How does a small protein grip a surface that is partly oily and partly polar? The site considered here, on the alpha chain of tryptophan synthase, is made of helices and adjoining loops that present tyrosines and a leucine alongside lysines, amides and exposed backbone. A binder has to cover the nonpolar parts while finding partners for the polar groups it takes out of water.

The target sequence is: MNRYQETFKRLSCLKEGCFIPFVVLGDPSLETSIKIIETLIKSGADALEIGIPFSDPLADGPTVQKSNLRALSKNNTFFEYFKILKQLRKKNKKLPIGILIYANLVYNQGIDNFYFQCFNSGLDSVLIADVPIEESKIFYNIANKYKINPIFICPPDADADFLYKISLYAQGFIYVLSRPGVTGIKNNTIALPRDFINKIKKYNSVPLLQGFGISNPKQIKEAISSGLSGVICGSAIINIIEKYLNQEKKMIKEIKKFTHLLKLSTKLE

The starting binder, a nanobody of 115 residues, is: EVQLVESGGGLVQTGDSLRLSCAASGSTSPFQVAAWFRQAPGKQRELVARVFLDGSTNYADFAKVRFTISRDTAKQTVYLQMSSLRPEDTAVYYCAVVVDGDPYWGQGTQVTVSS

Computed backbone of the complex, before any changes:
Amino acid sequence: MNRYQETFKRLSCLKEGCFIPFVVLGDPSLETSIKIIETLIKSGADALEIGIPFSDPLADGPTVQKSNLRALSKNNTFFEYFKILKQLRKKNKKLPIGILIYANLVYNQGIDNFYFQCFNSGLDSVLIADVPIEESKIFYNIANKYKINPIFICPPDADADFLYKISLYAQGFIYVLSRPGVTGIKNNTIALPRDFINKIKKYNSVPLLQGFGISNPKQIKEAISSGLSGVICGSAIINIIEKYLNQEKKMIKEIKKFTHLLKLSTKLE
Amino acid sequence: EVQLVESGGGLVQTGDSLRLSCAASGSTSPFQVAAWFRQAPGKQRELVARVFLDGSTNYADFAKVRFTISRDTAKQTVYLQMSSLRPEDTAVYYCAVVVDGDPYWGQGTQVTVSS
């Protein structure tokens, strides 16, 4: 049984949702990024999603784009990133660890070599941010060769043909994009309709996690009560990093407090 | 070219068991994924079960206790063992596989469970 299956089984028994923080590796530096990740784990992260820095992160919003720029300014190498990921695995045997990466970085490494490095580093999943499922065949095949879970994004307007395709290919979890409300968008923009969640569940039995726009306990409680298995929280954590760039001790303290608060919000009882 | 043929469907009574088979021809590559879906009249097609290359399985909630998916890699065949059948299990059952990254679907086999 893979690390995602073990984790979701455990959380289901505890009646908790899965909390997955997202950060960009090397933001604000490799050294501080390691401390941030360790803090996220100790504060209740059930799995990790780690972004590999990229110059054109067009699938990401402005907060995450700035995080990529800060990480790139340090001129770290691909080898250094994977050395850190391997050390993270060594310290955390059971924790699911996934990466988010853009296709050009995978191509530059060589697709087979990239997935071999993921396997050798003990990673559990890869999400290629700018490759839709219709164009994912070669990545899917090589991910399976190295037993890496291919993570797919389900858009809020997915049709039946898309849902059938994702139901065959999805492993680990499905990343479900949130949908903004019509009027008053800012006050209730990330709640997914229950009937859409139920529709996805009829096509698929892997856990569904809501991404984008998760920033507070109320949103997490709504996501879990709607039938999602958990949430992915990125920009809210990255905002803390950005706010306290020159105050590392306070940055870590605020990340600890925030992560603990959000993890507690996944508990159903 | 991979072609899938389902068999084993039919008319049964509540409480009966039934075994569906899906045989693939035209490929020597192993299934990366094999799955059963079902579609009741007037409803959308829904997942029943999947089995992955590593032998791990996923089941829909309604199937977890009563149904078992399995595969015979030497025969390129996928099975669905169904027990304790109920009228709400009445549907066309479809086999699907992924081979070398490409999806293939069977034509379906009818299962009808009478009261």

Numbering runs sequentially along each chain and follows no antibody scheme. All structures here are models, and every gain, loss or tie in binding is calculated rather than measured. Each mutant is made from and compared with the parent, the best design so far. Replacements are always in the binder, either in its framework or in its CDR loops.

What does G101R do? Gly101, in CDR3, hydrogen-bonds through its backbone to the target's Asn141 and Tyr169.

Prediction: Binding is much weaker, and the mutant cannot be placed on the target with confidence. Glycine lets a backbone approach closely and adopt unusual angles, so arginine may crowd the target or distort the loop.

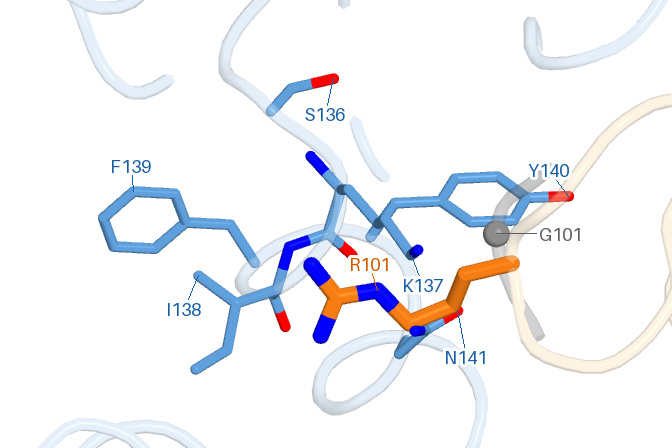
G101R is overlaid on the parent's pose near target Lys137, Tyr140 and Asn141, with the old side chain gray, the new one orange and target residues blue. Dashes in these pictures mark polar contacts in a single prediction; the text follows the consensus of the predictions, so the two can differ.

How does D102Y fare? Asp102, the next residue in CDR3, lies against the target's Lys137 and forms a salt bridge with it.

Prediction: The mutant is expected to bind far more weakly, with no reliable model of the complex. Tyrosine is neutral and bulky, and an aromatic ring is probably a poor substitute for the charge pair.

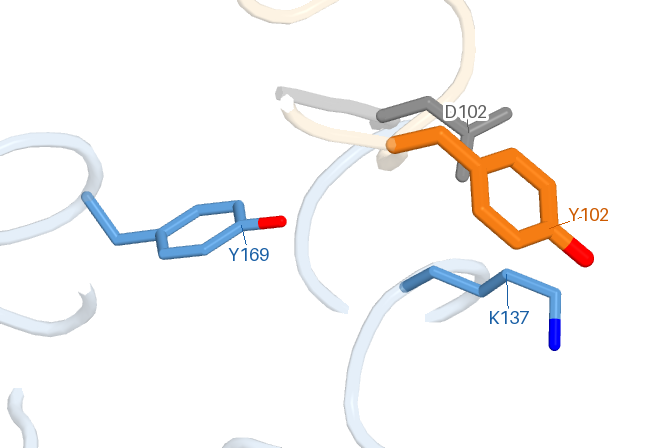
D102Y is shown with target Lys137 and Tyr169.

What happens with T57G/G101L? Thr57, in CDR2, only grazes the target's Gln5, while Gly101 makes the backbone bonds to Asn141 and Tyr169.

Prediction: Computed binding weakens sharply, and no dependable pose emerges. Leucine may crowd CDR3 and glycine may loosen CDR2, but this mutant alone cannot separate the two effects.

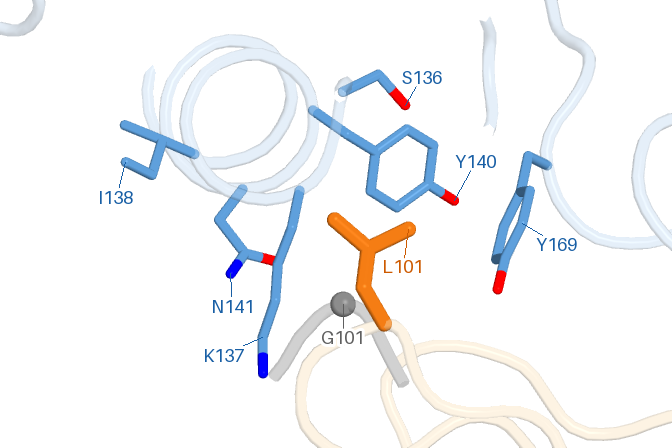
G101L is shown with target Lys137, Tyr140, Asn141 and Tyr169.

And G101L by itself? The binder keeps Thr57, changing only the glycine that bonds to the target's Asn141 and Tyr169.

Prediction: Modelled binding is again much weaker, and the placement is uncertain. The leucine is therefore enough to cause a large loss. Since a charged and a nonpolar side chain both fare badly, the likely trouble is having a side chain here at all.

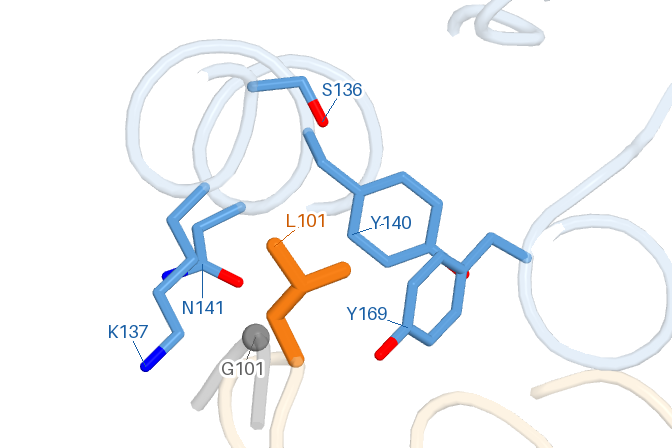
G101L is shown beside target Ser136, Lys137, Tyr140, Asn141 and Tyr169.

What is the effect of R50Y/N58S, both in CDR2? Arg50 rests on the target's Ser167 and hydrogen-bonds to the backbone of Ser167 and Ala170. Asn58 just brushes target Gln5, Ser205 and Val206.

Prediction: This pair gives far weaker predicted binding and no trustworthy arrangement. Arginine can donate hydrogen bonds to several backbone carbonyls at once, which tyrosine cannot. That is a plausible cause, although the replacement at 58 may contribute.

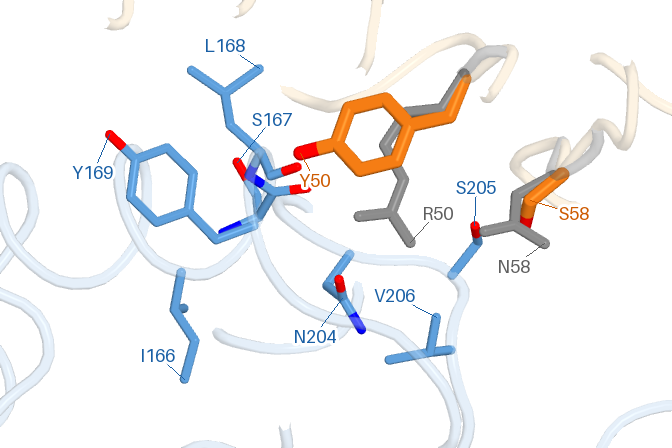
R50Y/N58S is overlaid on the parent's pose near target Ser167, Leu168, Asn204 and Ser205.

How does the binder respond to R50T/V98W? Arg50 supplies the bonds to the target's backbone, and Val98, in CDR3, nestles against target Tyr140, Leu168 and Tyr169.

Prediction: Binding is calculated to be much weaker, leaving the complex ill defined. Threonine is probably too short to reach arginine's partners, and tryptophan may overfill the space that valine occupies. Either or both could be responsible.

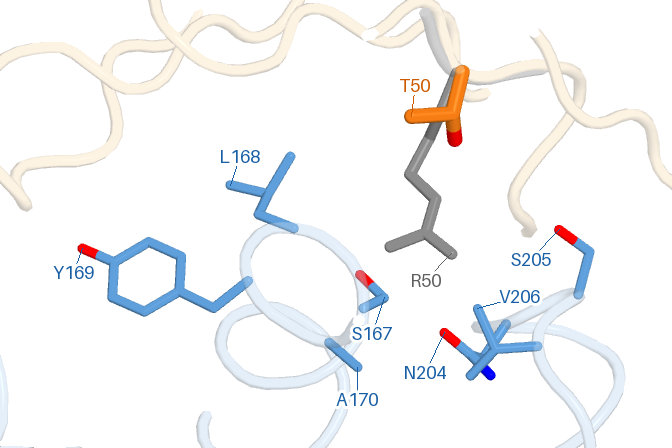
R50T is overlaid on the parent's pose near target Ser167, Leu168 and Ala170.

What follows from V33E? Val33, in CDR1, makes only glancing contact with the target's Tyr140 and Leu168.

Prediction: Expected binding is weaker. Glu33 does form hydrogen bonds to target Tyr140 and Gln171, and the binder's Arg50 now leans on target Leu168. The new bonds may not repay the cost of stripping water from a carboxylate beside a nonpolar patch. Added contacts do not guarantee a better design.

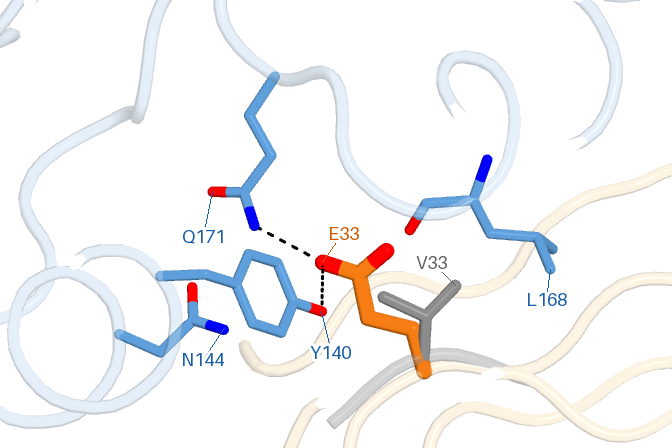
V33E is shown with target Tyr140, Asn144, Leu168 and Gln171.

Where does S56T/G101D lead? Ser56, in CDR2, lightly touches the target's Gln5, and Gly101 holds the loop backbone against target Asn141 and Tyr169.

Prediction: The result is much weaker computed binding, without a credible pose. Aspartate at 101 fits the pattern set by arginine and leucine, which makes the lost glycine the main suspect, though this pair does not isolate it.

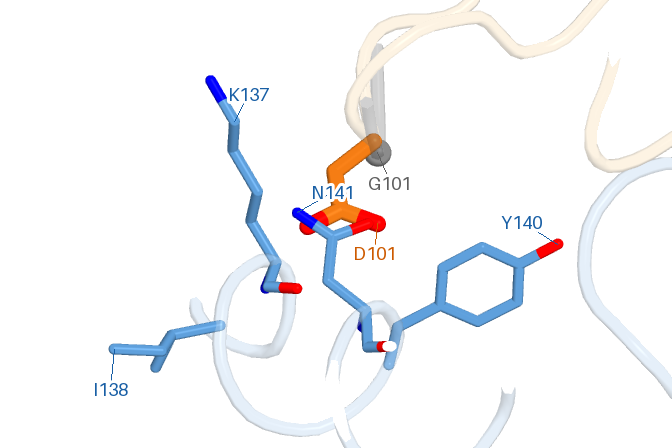
G101D is overlaid on the parent's pose near target Lys137, Tyr140 and Asn141.

What does V33A do? The valine being replaced sits just within reach of the target's Tyr140 and Leu168.

Prediction: Modelled binding is stronger, and this mutant becomes the parent. Ala33 touches the same two residues just as lightly, while the binder's Arg50 gains a hydrogen bond to target Asn204. A smaller, uncharged side chain may let its neighbours settle more comfortably, which would also fit the loss with glutamate. The contacts at 33 do not themselves explain the gain.

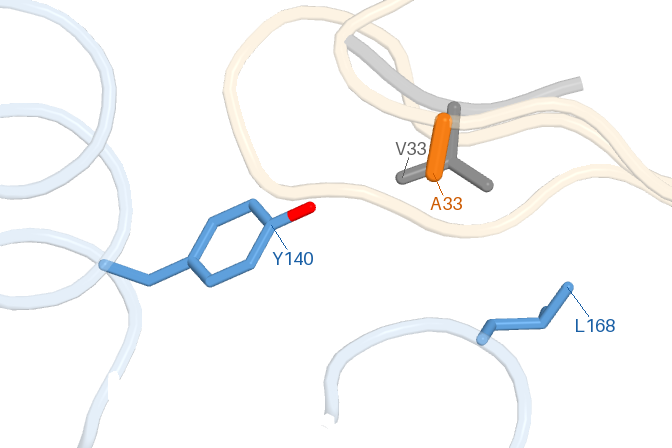
V33A is shown with target Tyr140 and Leu168.

How does S56T fare on its own? In this parent, Ser56 skims the target's Asn2 and Gln5.

Prediction: Calculated binding is about the same, so the parent keeps serine. Thr56 makes the same faint contacts, and the extra methyl group apparently matters little at the rim of the interface. This supports blaming the aspartate in S56T/G101D, although that mutant had a different parent.

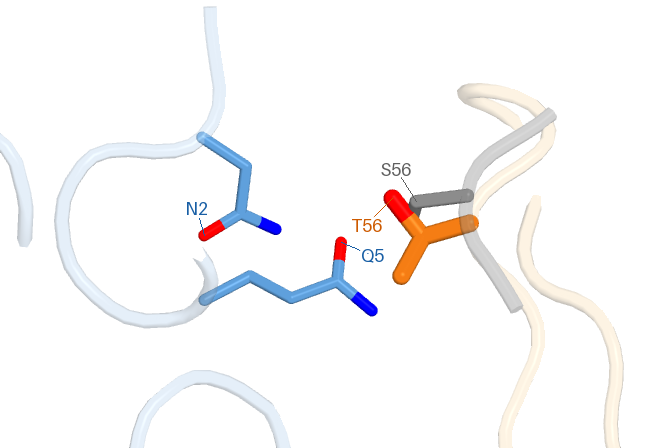
S56T is shown with target Asn2 and Gln5.

What happens with Q32F? Gln32, in CDR1, lies against the target's Tyr140 and hydrogen-bonds to Asn141.

Prediction: The mutant is expected to bind more weakly. Phe32 makes no lasting contact with the target, so the rigid ring may be the wrong shape for this spot. Elsewhere, the binder's Arg50 gives up its bond to target Asn204 and gains packing and a backbone bond at Leu168, while binder Phe52 picks up target Val206.

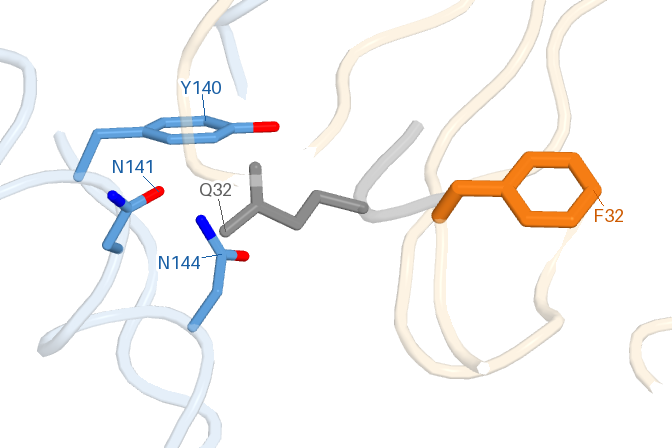
Q32F is shown with target Tyr140, Asn141 and Asn144.

What comes of Q32K/N58L? Gln32 contacts the target's Tyr140 and Asn141, and in this parent Asn58 rests against target Ser205.

Prediction: Predicted binding is far weaker, and the model cannot settle on a complex. Lysine brings positive charge toward a helix that already carries Lys137, and leucine removes a polar group beside a serine. Either could be unfavorable, and their shares are unknown.

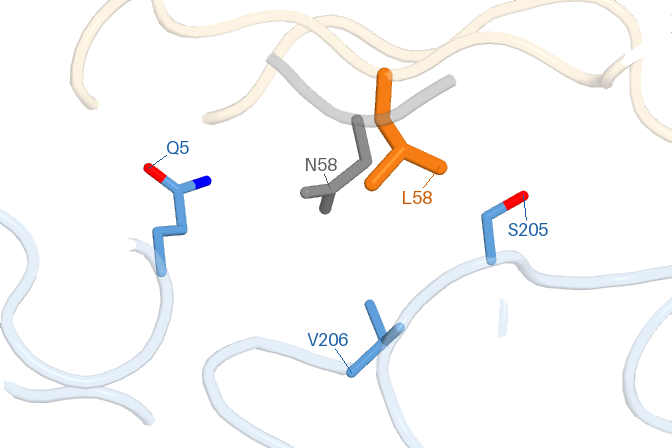
N58L is shown with target Gln5, Ser205 and Val206.

What is the effect of R50E? Arg50 currently sits on the target's Ser167 and hydrogen-bonds to Asn204 and to the backbone of Ser167 and Ala170.

Prediction: Computed binding is much weaker, with no convincing docked structure. This time position 50 changes alone. A carboxylate cannot donate hydrogen bonds and would face electron-rich carbonyl oxygens. Together with the tyrosine and threonine mutants, this suggests that the site needs arginine's reach and its several donors.

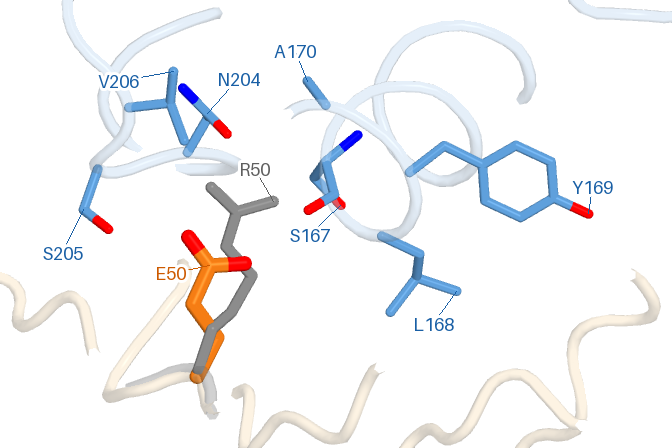
R50E is overlaid on the parent's pose near target Ser167, Ala170 and Asn204.

How does the binder take Q32L? Gln32 offers packing against the target's Tyr140 and a hydrogen bond to Asn141.

Prediction: Modelled binding is essentially unchanged, and the parent stays. Leu32 packs against both residues without the hydrogen bond. The binder's Arg50 shifts from target Asn204 to Leu168 as it does in Q32F, so that shift is unlikely to explain the loss with phenylalanine. A side chain of roughly glutamine's size that stays in contact seems sufficient.

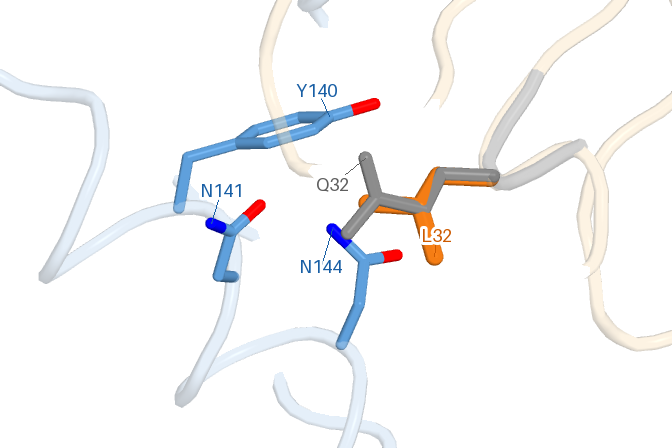
Q32L is shown with target Tyr140, Asn141 and Asn144.

What does S29L/F52L do? Ser29, in CDR1, has no persistent contact with the target, and Phe52, in CDR2, lies against target Gln171.

Prediction: Expected binding is stronger, and both replacements pass into the new parent. Leu29 remains clear of the target, and Leu52 keeps the contact with Gln171. The binder's Asp100 gains another hydrogen bond to target Asn141, its Arg50 trades target Asn204 for the Leu168 backbone, and its Trp105 loses contact with Leu168. A smaller residue at 52 may allow a better fit, or Leu29 may reshape CDR1, but neither can be credited alone.

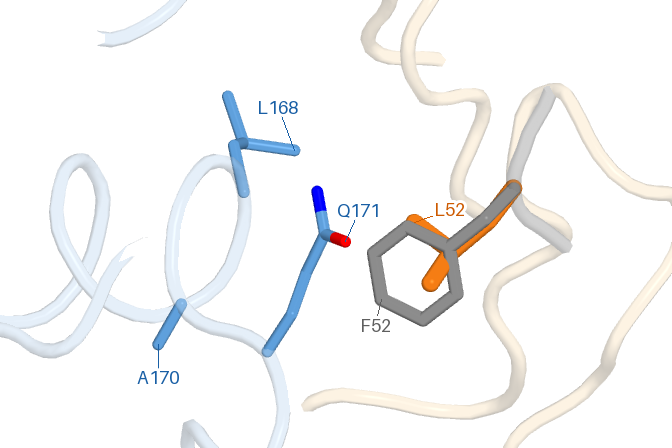
F52L is shown with target Leu168, Ala170 and Gln171.

What does Q32L do in this parent? Gln32 still rests on the target's Tyr140 and bonds to Asn141.

Prediction: Calculated binding holds about level, so glutamine is retained. Leu32 again packs against both residues. The same result in two backgrounds suggests that nonpolar contact can stand in for this hydrogen bond.

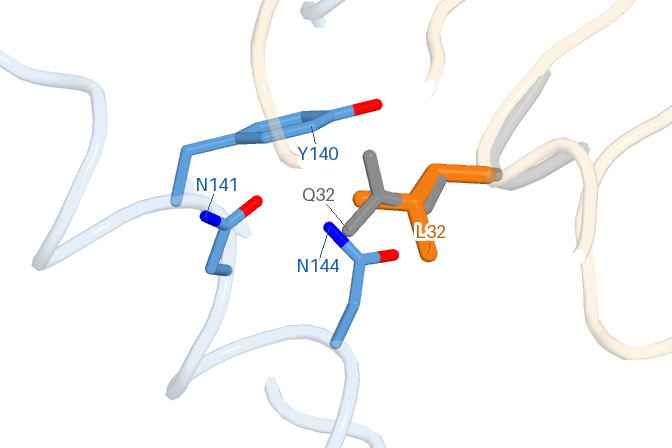
Q32L is shown beside target Tyr140, Asn141 and Asn144.

The best design overall carries S29L/V33A/F52L. Its predicted binding is much stronger than that of the starting nanobody, and its interface is modelled with confidence.

Its sequence is: EVQLVESGGGLVQTGDSLRLSCAASGSTLPFQAAAWFRQAPGKQRELVARVLLDGSTNYADFAKVRFTISRDTAKQTVYLQMSSLRPEDTAVYYCAVVVDGDPYWGQGTQVTVSS

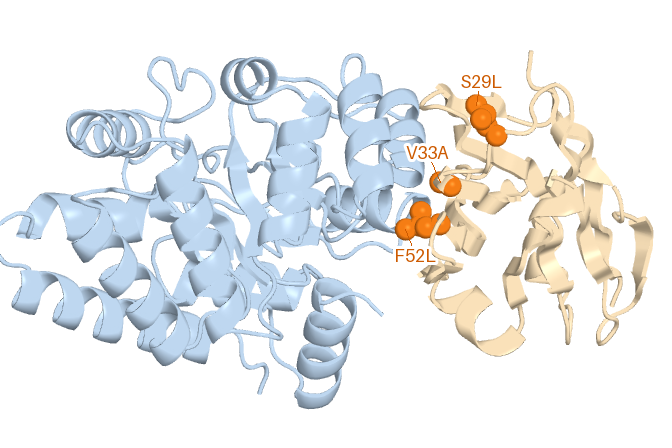
The final complex has the target in pale blue, the binder in pale orange and the side chains that differ from the start as orange spheres.

What, then, does this target want? The predictions favor a nonpolar core held in place by polar anchors. Binder Phe37, Ala96 and Val98 cover target Leu168, with Val98 also meeting Tyr140 and Tyr169. The framework extends the interface: Arg45 and Trp105 lie on target Tyr164, Gln44 bonds to Tyr203, Glu46 pairs with Lys202, and Leu47 bonds backbone to backbone with that lysine. These roles rest on modelled contacts, since none of these positions is varied alone.

The clearest preferences are for glycine at binder position 101, whose backbone meets target Asn141 and Tyr169, aspartate at 102 opposite target Lys137, and arginine at 50 to bond to the target backbone at Ser167, Leu168 and Ala170. Position 33 does best small and uncharged, 32 accepts glutamine or leucine, and 56 takes serine or threonine. Leucines at 29 and 52 are favored as a pair. The predictions argue against a side chain at 101, removing the charge at 102, reversing it at 50, and placing glutamate at 33 or phenylalanine at 32.